The starting design is a 126-residue nanobody aimed at a VCBS repeat-containing protein from Rhodobacterales.

Target sequence: MRRFALPALMLATTPALADMVGQPLATDLNGDRRAEVFTLQHNGDGSADLSITDTGGRGILAQDIAWIGGPGQEPELGLAPNGSVTLTSKNDSVGRNRWFLTLTIAWRDNAYRVAGYTYTWYDTLDLAAYGVCDINLLTGRGTARIGDAAAQPVTVPRGAPAVTDWKEAAFRLPPACQG

Starting nanobody: QVQLQESGGGLVMTGGSLRLSCAVSGRGFNPLAFAWFRQAPGKEREFVSGMLLKDGSTYSADSVKDRFTISRDKTKNTVYLQMNSLKPEDTAVYYCAALVPWIDSLTGKPFIHLYWGQGTQVTVSS

Predicted starting complex, target first:
């Protein structure tokens, strides 16, 4: 028990850029004709943080925006053809219930907002039990489809939060989205 | 579009064996899983056996788990159901299914859908 003198330099050598998850994305999301750079960073507690910076070095940090499920299950940024930024997290490797979650990020009311929530799930022990839930957080309206059933409407409280206010664990998935 | 075509069904005696095949065709097709389902006359379609493609793990319903085995030949793009120790209650139409994810090309959003074959009849006689 006399091995507690670890070199402090080993703990101090983890810079923020070394914690980057996936590839950065550059796009003009806020419409100012200058690209912002979107990056995901591992925050050390099983989540990713999203950094959005402009060419002047100004930026925001959205903490704990996406779950990290370990190697091979890291979240990804994407650019939708409609110009929105997507952030997809997943569990496709562990346990009975598997899922993909895509947040759609848009510029509204002078903020980067979580404007869309798309949740896809399946049960590995009953593959006919699967579903898609697609919610517009700007309107609070969406649809849920379970298996071969017709899509049904769902509602959530209106108000797409800013990315800095988004906490995935605090979002209450509508019961119709879970089967 | 993905297409699934079952074959190998037929009449078999109690205690016998049968191997079903499911030929998989289509472009841009990356399934998450394959499964076999069955539907007896007057009953709901039920899960029989499945395979997750990420790690190759398999699962079968309790009623068949020691008798039926799902497998896949990647080179032939074919999924199989080996059925041993057949019983009259195994009589049903057997369906191959594939759970397929895809990204909506307009919105970038993930979707999944379960695709079905047309079915093959298995009849187990006394």
């Amino acid at each position: 028990m006399r091995r507690f003198a670890l070199p402090a330099l080993m703990l101090a050598t983890t810079p923020a850029l070394a914690d980057m998850v996936g590839q950065p994305l550059a796009t003009d999301l806020n419409g100012d004709r200058r690209a912002e750079v979107f990056t995901l960073q591992h925050n050390g507690d099983g989540s990713a943080d999203l950094s959005i910076t402009d060419t002047g070095g100004r930026g925001i940090l959205a903490q704990d925006i996406a779950w990290i499920g370990g190697p091979g299950q890291e979240p990804e940024l994407g650019l939708a053809p409609n110009g929105s930024v997507t952030l997809t997290s997943k569990n496709d490797s562990v346990g009975r219930n598997r899922w993909f979650l895509t947040l759609t990020i848009a510029w509204r009311d002078n903020a980067y907002r979580v404007a869309g929530y798309t949740y896809t799930w399946y049960d590995t022990l009953d593959l006919a039990a699967y579903g898609v839930c697609d919610i517009n957080l700007l309107t609070g309206r969406g649809t849920a489809r379970i298996g071969d059933a017709a899509a049904q409407p769902v509602t959530v409280p209106r108000g797409a939060p800013a990315v800095t206010d988004w906490k995935e664990a605090a979002f209450r998935l509508p019961p119709a989205c879970q089967g | 579009q993905v297409q699934l075509q079952e074959s190998g069904g037929g009449l078999v005696m109690t205690g016998g064996s049968l191997r079903l095949s499911c030929a998989v065709s289509g472009r841009g097709f990356n399934p998450l899983a394959f499964a076999w389902f069955r539907q007896a006359p007057g009953k709901e379609r039920e899960f029989v056996s499945g395979m997750l493609l990420k790690d190759g793990s398999t699962y079968s319903a309790d009623s068949v788990k020691d008798r039926f085995t799902i497998s896949r030949d990647k080179t032939k793009n074919t999924v199989y159901l080996q059925m041993n120790s057949l019983k009259p209650e195994d009589t049903a139409v057997y369906y191959c299914a594939a759970l397929v994810p895809w990204i909506d090309s307009l919105t970038g959003k993930p979707f999944i859908h379960l695709y079905w074959g047309q079915g093959t009849q298995v009849t187990v006689s006394s």

Residues are numbered sequentially along each chain, not by an antibody scheme. The binder's CDR3 lies across the target's strands, touching T120, Y122, Y130 and V132, while CDR1, CDR2 and the framework meet the target loop carrying T124, L125, L127 and A128. Every structure and outcome here is computed, and none is measured in a laboratory. Each variant edits the binder and is compared with the baseline, the best design up to that point.

Q: L99 in CDR3 packs against the target's Y122 and Y130. What does L99→M do?

A: The edit is predicted to be neutral and is not kept. Methionine retains both tyrosines and reaches target L127, while the binder's A35, F37 and F47 gain contacts with the same loop. A flexible hydrophobic chain seems an adequate substitute, though the added contacts bring no clear gain.

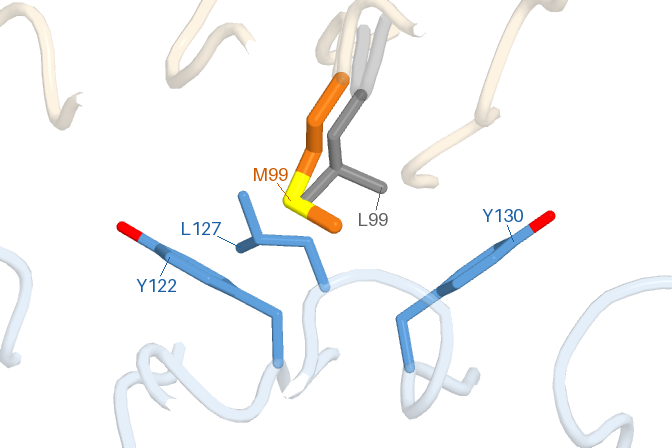
L99→M beside target Y122, L127 and Y130, with the old side chain gray, the new one orange and target residues blue. These views use one predicted model apiece and draw its polar contacts as dashes; the discussion ignores those that don't recur across predictions.

Q: K109 in CDR3 rests on target T118 and forms a salt bridge with D134. How does K109→N fare?

A: Predicted binding is reduced, so lysine stays. Asparagine only grazes T104, T118 and D134. Shorter and uncharged, it probably cannot replace either the packing or the salt bridge.

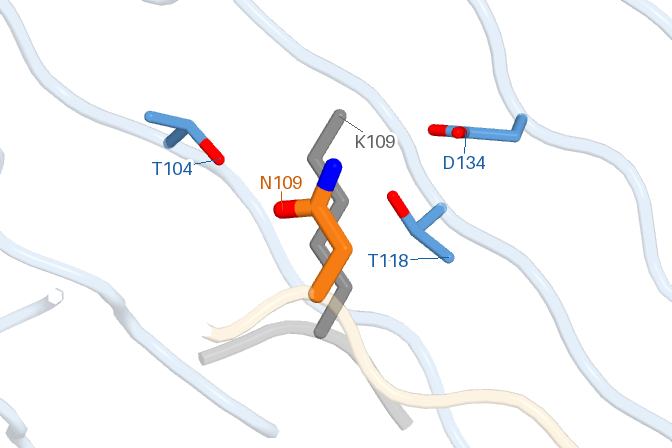
K109→N with target T104, T118 and D134.

Q: Y59 in CDR2 touches target L125, and L114 in CDR3 packs against A128 and Y130, with a backbone hydrogen bond to Y130. What follows from Y59→F with L114→E?

A: This variant is expected to be a much weaker binder and is dropped. No reliable bound arrangement emerges. Placing a charge on a hydrophobic patch is a plausible cause, but neither edit is tested alone.

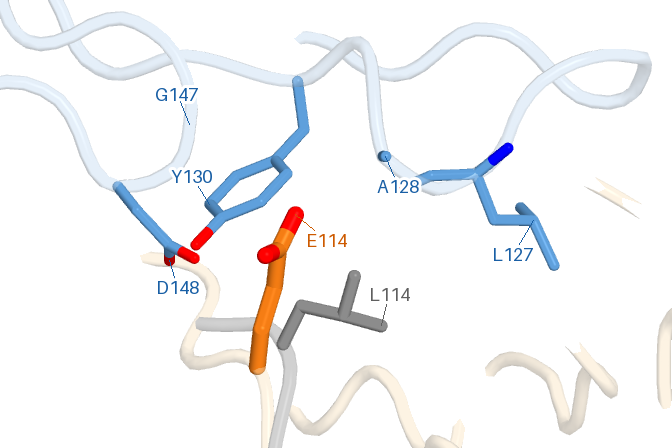
L114→E, laid onto the earlier design's pose, near target L127, A128 and Y130.

Q: L99 lies against the target's two tyrosines, and F111 in CDR3 against V132. What about L99→P with F111→S?

A: The pair is predicted to be strongly deleterious and is discarded. The binder's placement becomes uncertain. Proline may distort the base of CDR3, and serine removes an aromatic contact, but this variant cannot separate their effects.

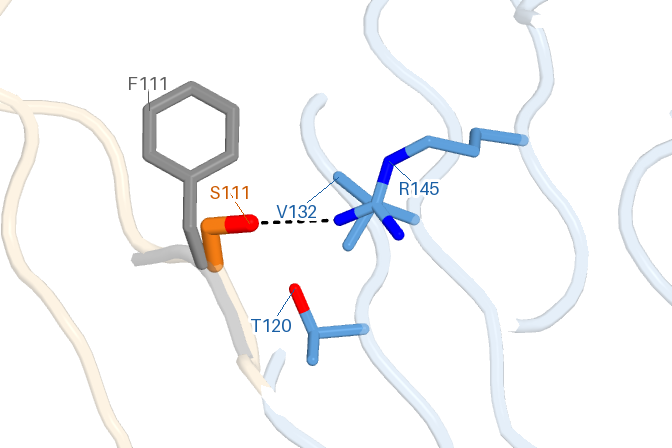
F111→S with target T120, V132 and R145.

Q: I112 in CDR3 sits among target T120, Y122 and Y130. What is the effect of I112→V?

A: The edit is predicted to weaken binding, and isoleucine remains. Valine keeps T120 and Y130 but loses Y122, suggesting that the site needs isoleucine's extra carbon to span it.

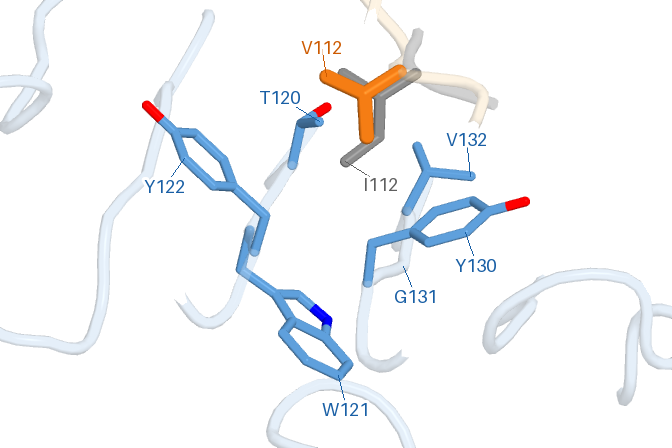
I112→V among target T120, Y122, Y130 and V132.

Q: H113 in CDR3 hydrogen-bonds to target R145. How does H113→D compare?

A: Predicted binding is improved, and this variant becomes the baseline. Aspartate forms a salt bridge with R145, and binder A35 gains contact with L127. A negative charge probably suits the arginine better than a mostly neutral histidine does.

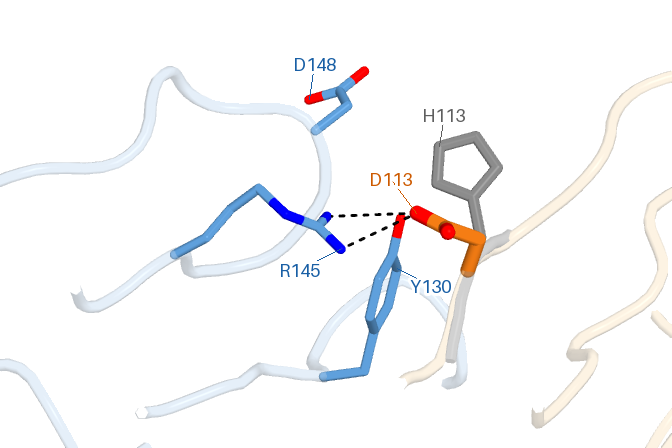
H113→D with target Y130, R145 and D148.

Q: K54 in CDR2 packs against target D92 and S93, with a salt bridge to the former and a hydrogen bond to the latter. What happens with K54→S?

A: Predicted binding is unchanged, and the baseline stands. Serine merely brushes D92 and R98. The lost interactions apparently contribute little, perhaps because water competes for them at this polar loop.

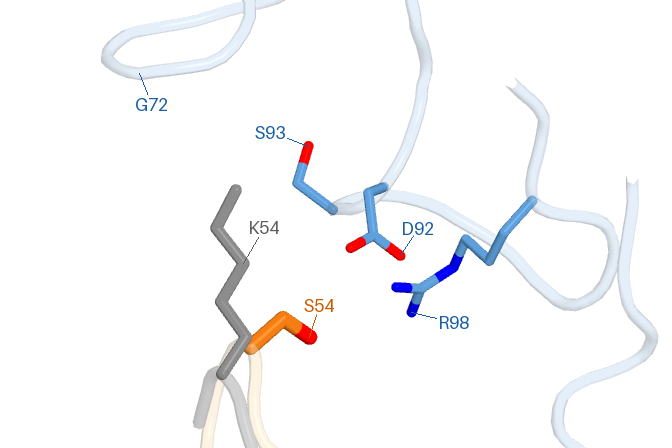
K54→S near target D92, S93 and R98.

Q: P101 in CDR3 has no consistent contact with the target. What does P101→W do?

A: It is predicted to strengthen binding and is carried forward. Tryptophan packs against target T88, F100 and T120 and hydrogen-bonds to T120. Binder D113 gains a hydrogen bond to Y130, K109 shifts its packing from T118 to D134, and L106 loses a backbone hydrogen bond with target N82. Covering unused strand surface with a large ring likely outweighs that loss.

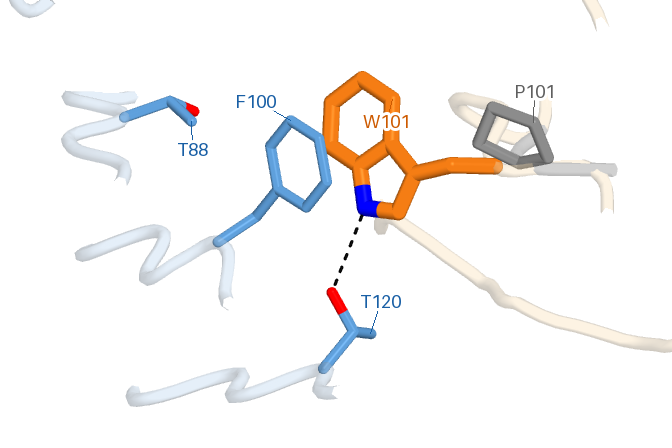
P101→W with target T88, F100 and T120.

Q: L32 in CDR1 leans on the target's F100 and Y122. How does L32→R fare?

A: The edit is predicted to be deleterious and is not adopted. Arginine keeps F100 and forms a salt bridge with D92, but gives up Y122. The binder also loses the packing of F37 on L127 and of K54 on D92. Hydrophobic contact seems worth more here than a new charge pair.

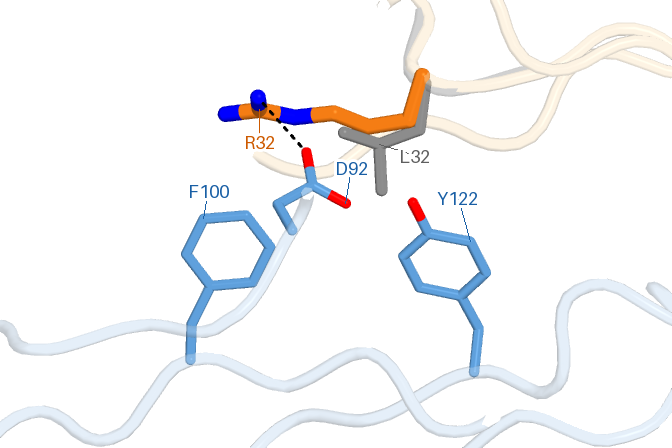
L32→R with target D92, F100 and Y122.

Q: K54 now touches target D92, hydrogen-bonds to S93 and the backbone of G72, and lies near the like-charged K90. What about K54→R?

A: The change is predicted to be neutral, so lysine is retained. Arginine hydrogen-bonds to the backbones of G72 and D92 and packs against Q73 and S93. Together with the serine result, this suggests a tolerant position.

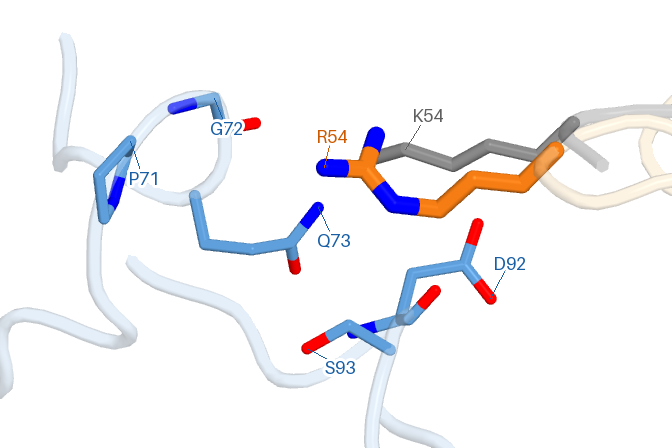
K54→R near target G72, Q73, D92 and S93.

Q: Y59 contacts target L125, and F111 now rests on R145. What comes of Y59→H with F111→W?

A: The variant is expected to be a stronger binder, and both edits enter the baseline. Histidine keeps the L125 contact, while tryptophan covers V132 as well as R145. The broader ring may help, but the gain cannot be assigned to either edit alone.

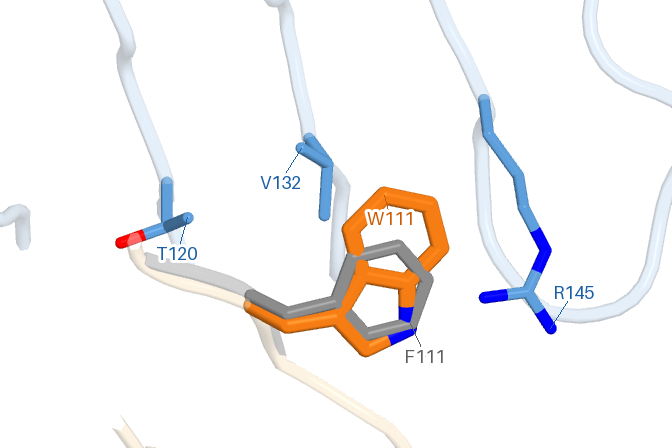
F111→W with target T120, V132 and R145.

Q: L99 and I112 both touch target Y122 and Y130, and I112 also meets T120 and G131. What is the result of L99→M with I112→A?

A: Predicted binding is greatly reduced, and neither edit is kept. Methionine holds only Y130 and alanine only T120. The binder also loses W101's hydrogen bond to T120 and the packing of K109 on D134 and W111 on R145. Since L99→M alone is neutral in the starting design, the likelier cause is a gap left by alanine.

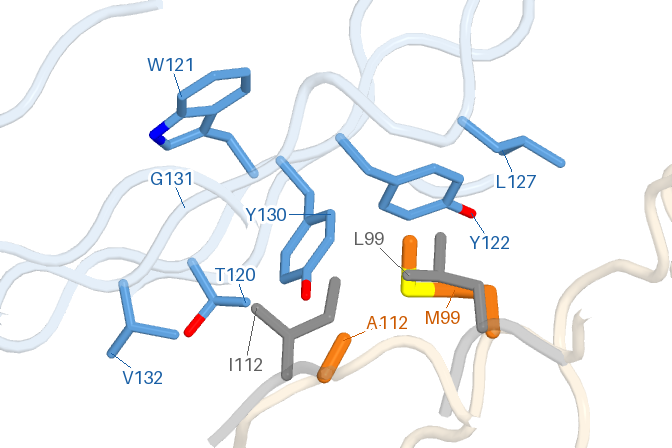
I112→A and L99→M near target T120, Y122, Y130 and G131.

Q: With I112 against those same target residues, how does I112→D fare?

A: It is predicted to weaken binding severely and is rejected. The binder has no dependable position on the target. Aspartate would probably underfill the site while burying a charge without a partner.

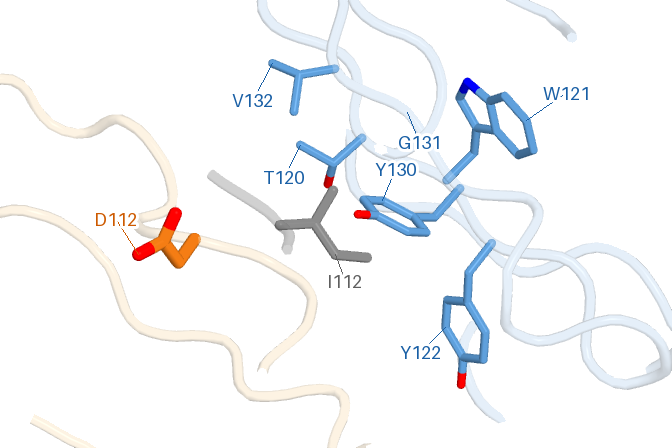
I112→D, laid onto the earlier design's pose, among target T120, Y122 and Y130.

Q: L99 still packs against target Y122 and Y130. What does L99→I do?

A: This variant is expected to be a weaker binder, so leucine stays. Isoleucine touches both tyrosines and L127, but I112 loses its packing on Y130 and L114 its backbone hydrogen bond there. Branching next to the backbone, which leucine and methionine lack, may displace these neighbors.

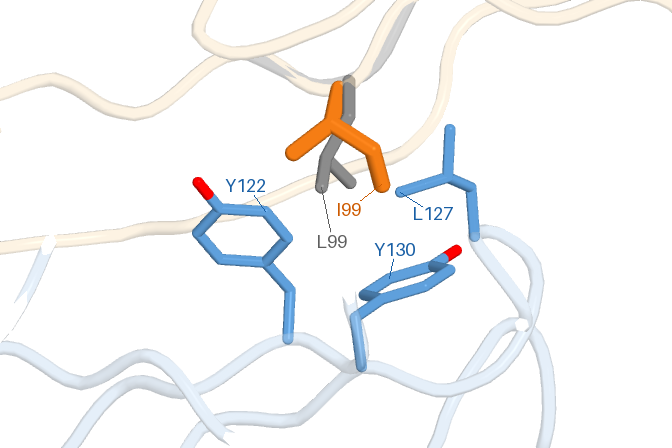
L99→I with target Y122, L127 and Y130.

Q: A33 in CDR1 touches target L127. What is the effect of A33→L?

A: Predicted binding is reduced, and alanine is kept. Leucine adds contact with Y122, but framework residue F37 loses A128. The extra bulk may push the target's loop away from the framework.

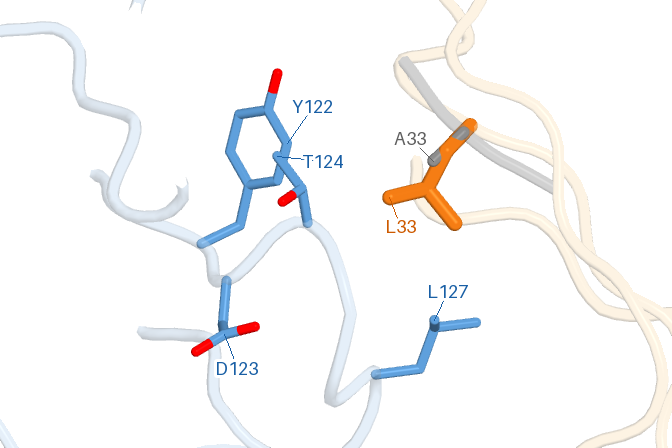
A33→L beside target Y122, T124 and L127.

Q: L52 in CDR2 packs against target T124, and G108 in CDR3 only skims A80, P81 and T86. What about L52→I with G108→A?

A: The pair is predicted to be neutral and is not carried forward. Isoleucine keeps T124, alanine settles against A80, and binder D55 gains a salt bridge with R98. These contacts do not explain why there is no net gain.

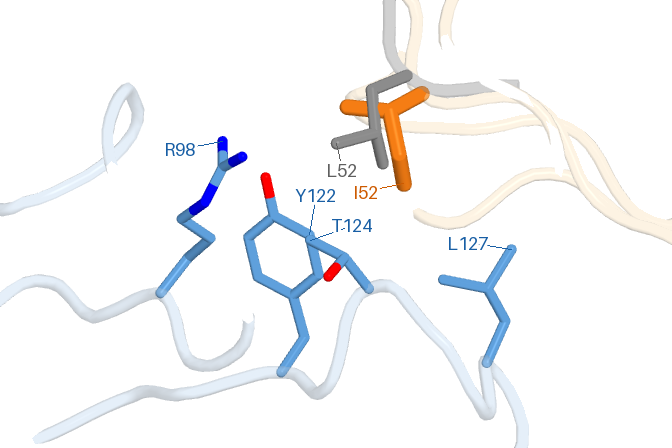
L52→I with target R98, Y122, T124 and L127.

Q: G108 hovers by the target's A80, P81 and T86, while W111 covers V132 and R145. How does G108→L with W111→S compare?

A: Predicted binding is unchanged, and the baseline holds. Leucine packs against target G78, L79 and A80, serine makes only glancing contact with T120, V132 and R145, and D113 loses its hydrogen bond to Y130. New packing may offset the lost ring, or both positions may matter little. Either way, serine at 111 can be tolerated, which casts more suspicion on proline in the L99→P, F111→S variant.

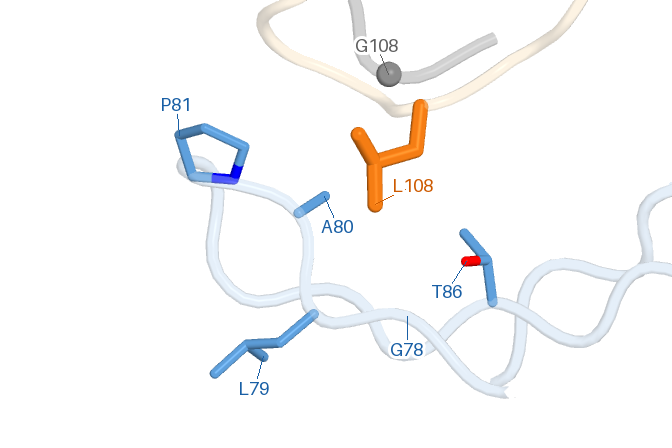
G108→L with target G78, L79 and A80.

The best design overall carries Y59→H, P101→W, F111→W and H113→D. It is expected to be a much stronger binder than the starting nanobody, and its interface is predicted with confidence.

Final sequence: QVQLQESGGGLVMTGGSLRLSCAVSGRGFNPLAFAWFRQAPGKEREFVSGMLLKDGSTHSADSVKDRFTISRDKTKNTVYLQMNSLKPEDTAVYYCAALVWWIDSLTGKPWIDLYWGQGTQVTVSS

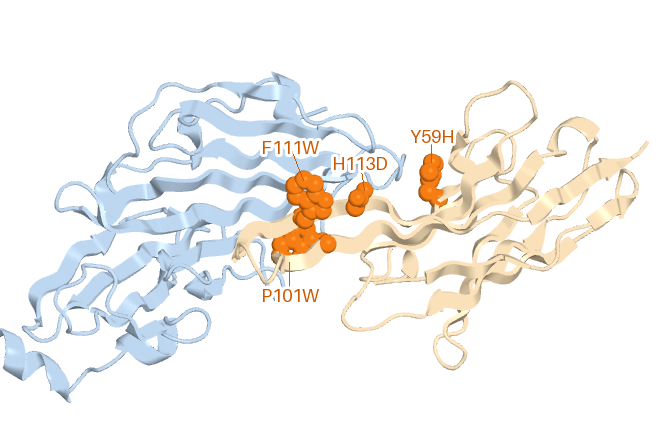
The final complex, with the target pale blue, the binder pale orange and side chains that differ from the start as orange spheres.

The predictions favor a closely fitted hydrophobic core over the target's T120, Y122 and Y130. On the binder, that means isoleucine at 112, leucine at 99 (or perhaps methionine) and leucine at 32. L114 adds packing and a backbone hydrogen bond to Y130, although it is never edited alone. Tryptophan at 101 extends the core over target F100, while a small residue at 33 suits the space beside L127.

Around that core, the predictions favor opposite charges at specific sites: binder K109 facing target D134, and binder D113 facing target R145. Histidine at 59 and tryptophan at 111 are supported only as a pair. Position 54 appears permissive, and 52 and 108 may be too.

The changes to avoid are a smaller or charged residue at 112, isoleucine and probably proline at 99, arginine at 32, bulk at 33, loss of the lysine at 109, and probably an acid at 114. Added contacts do not reliably improve predicted binding, especially when neighboring residues lose their own.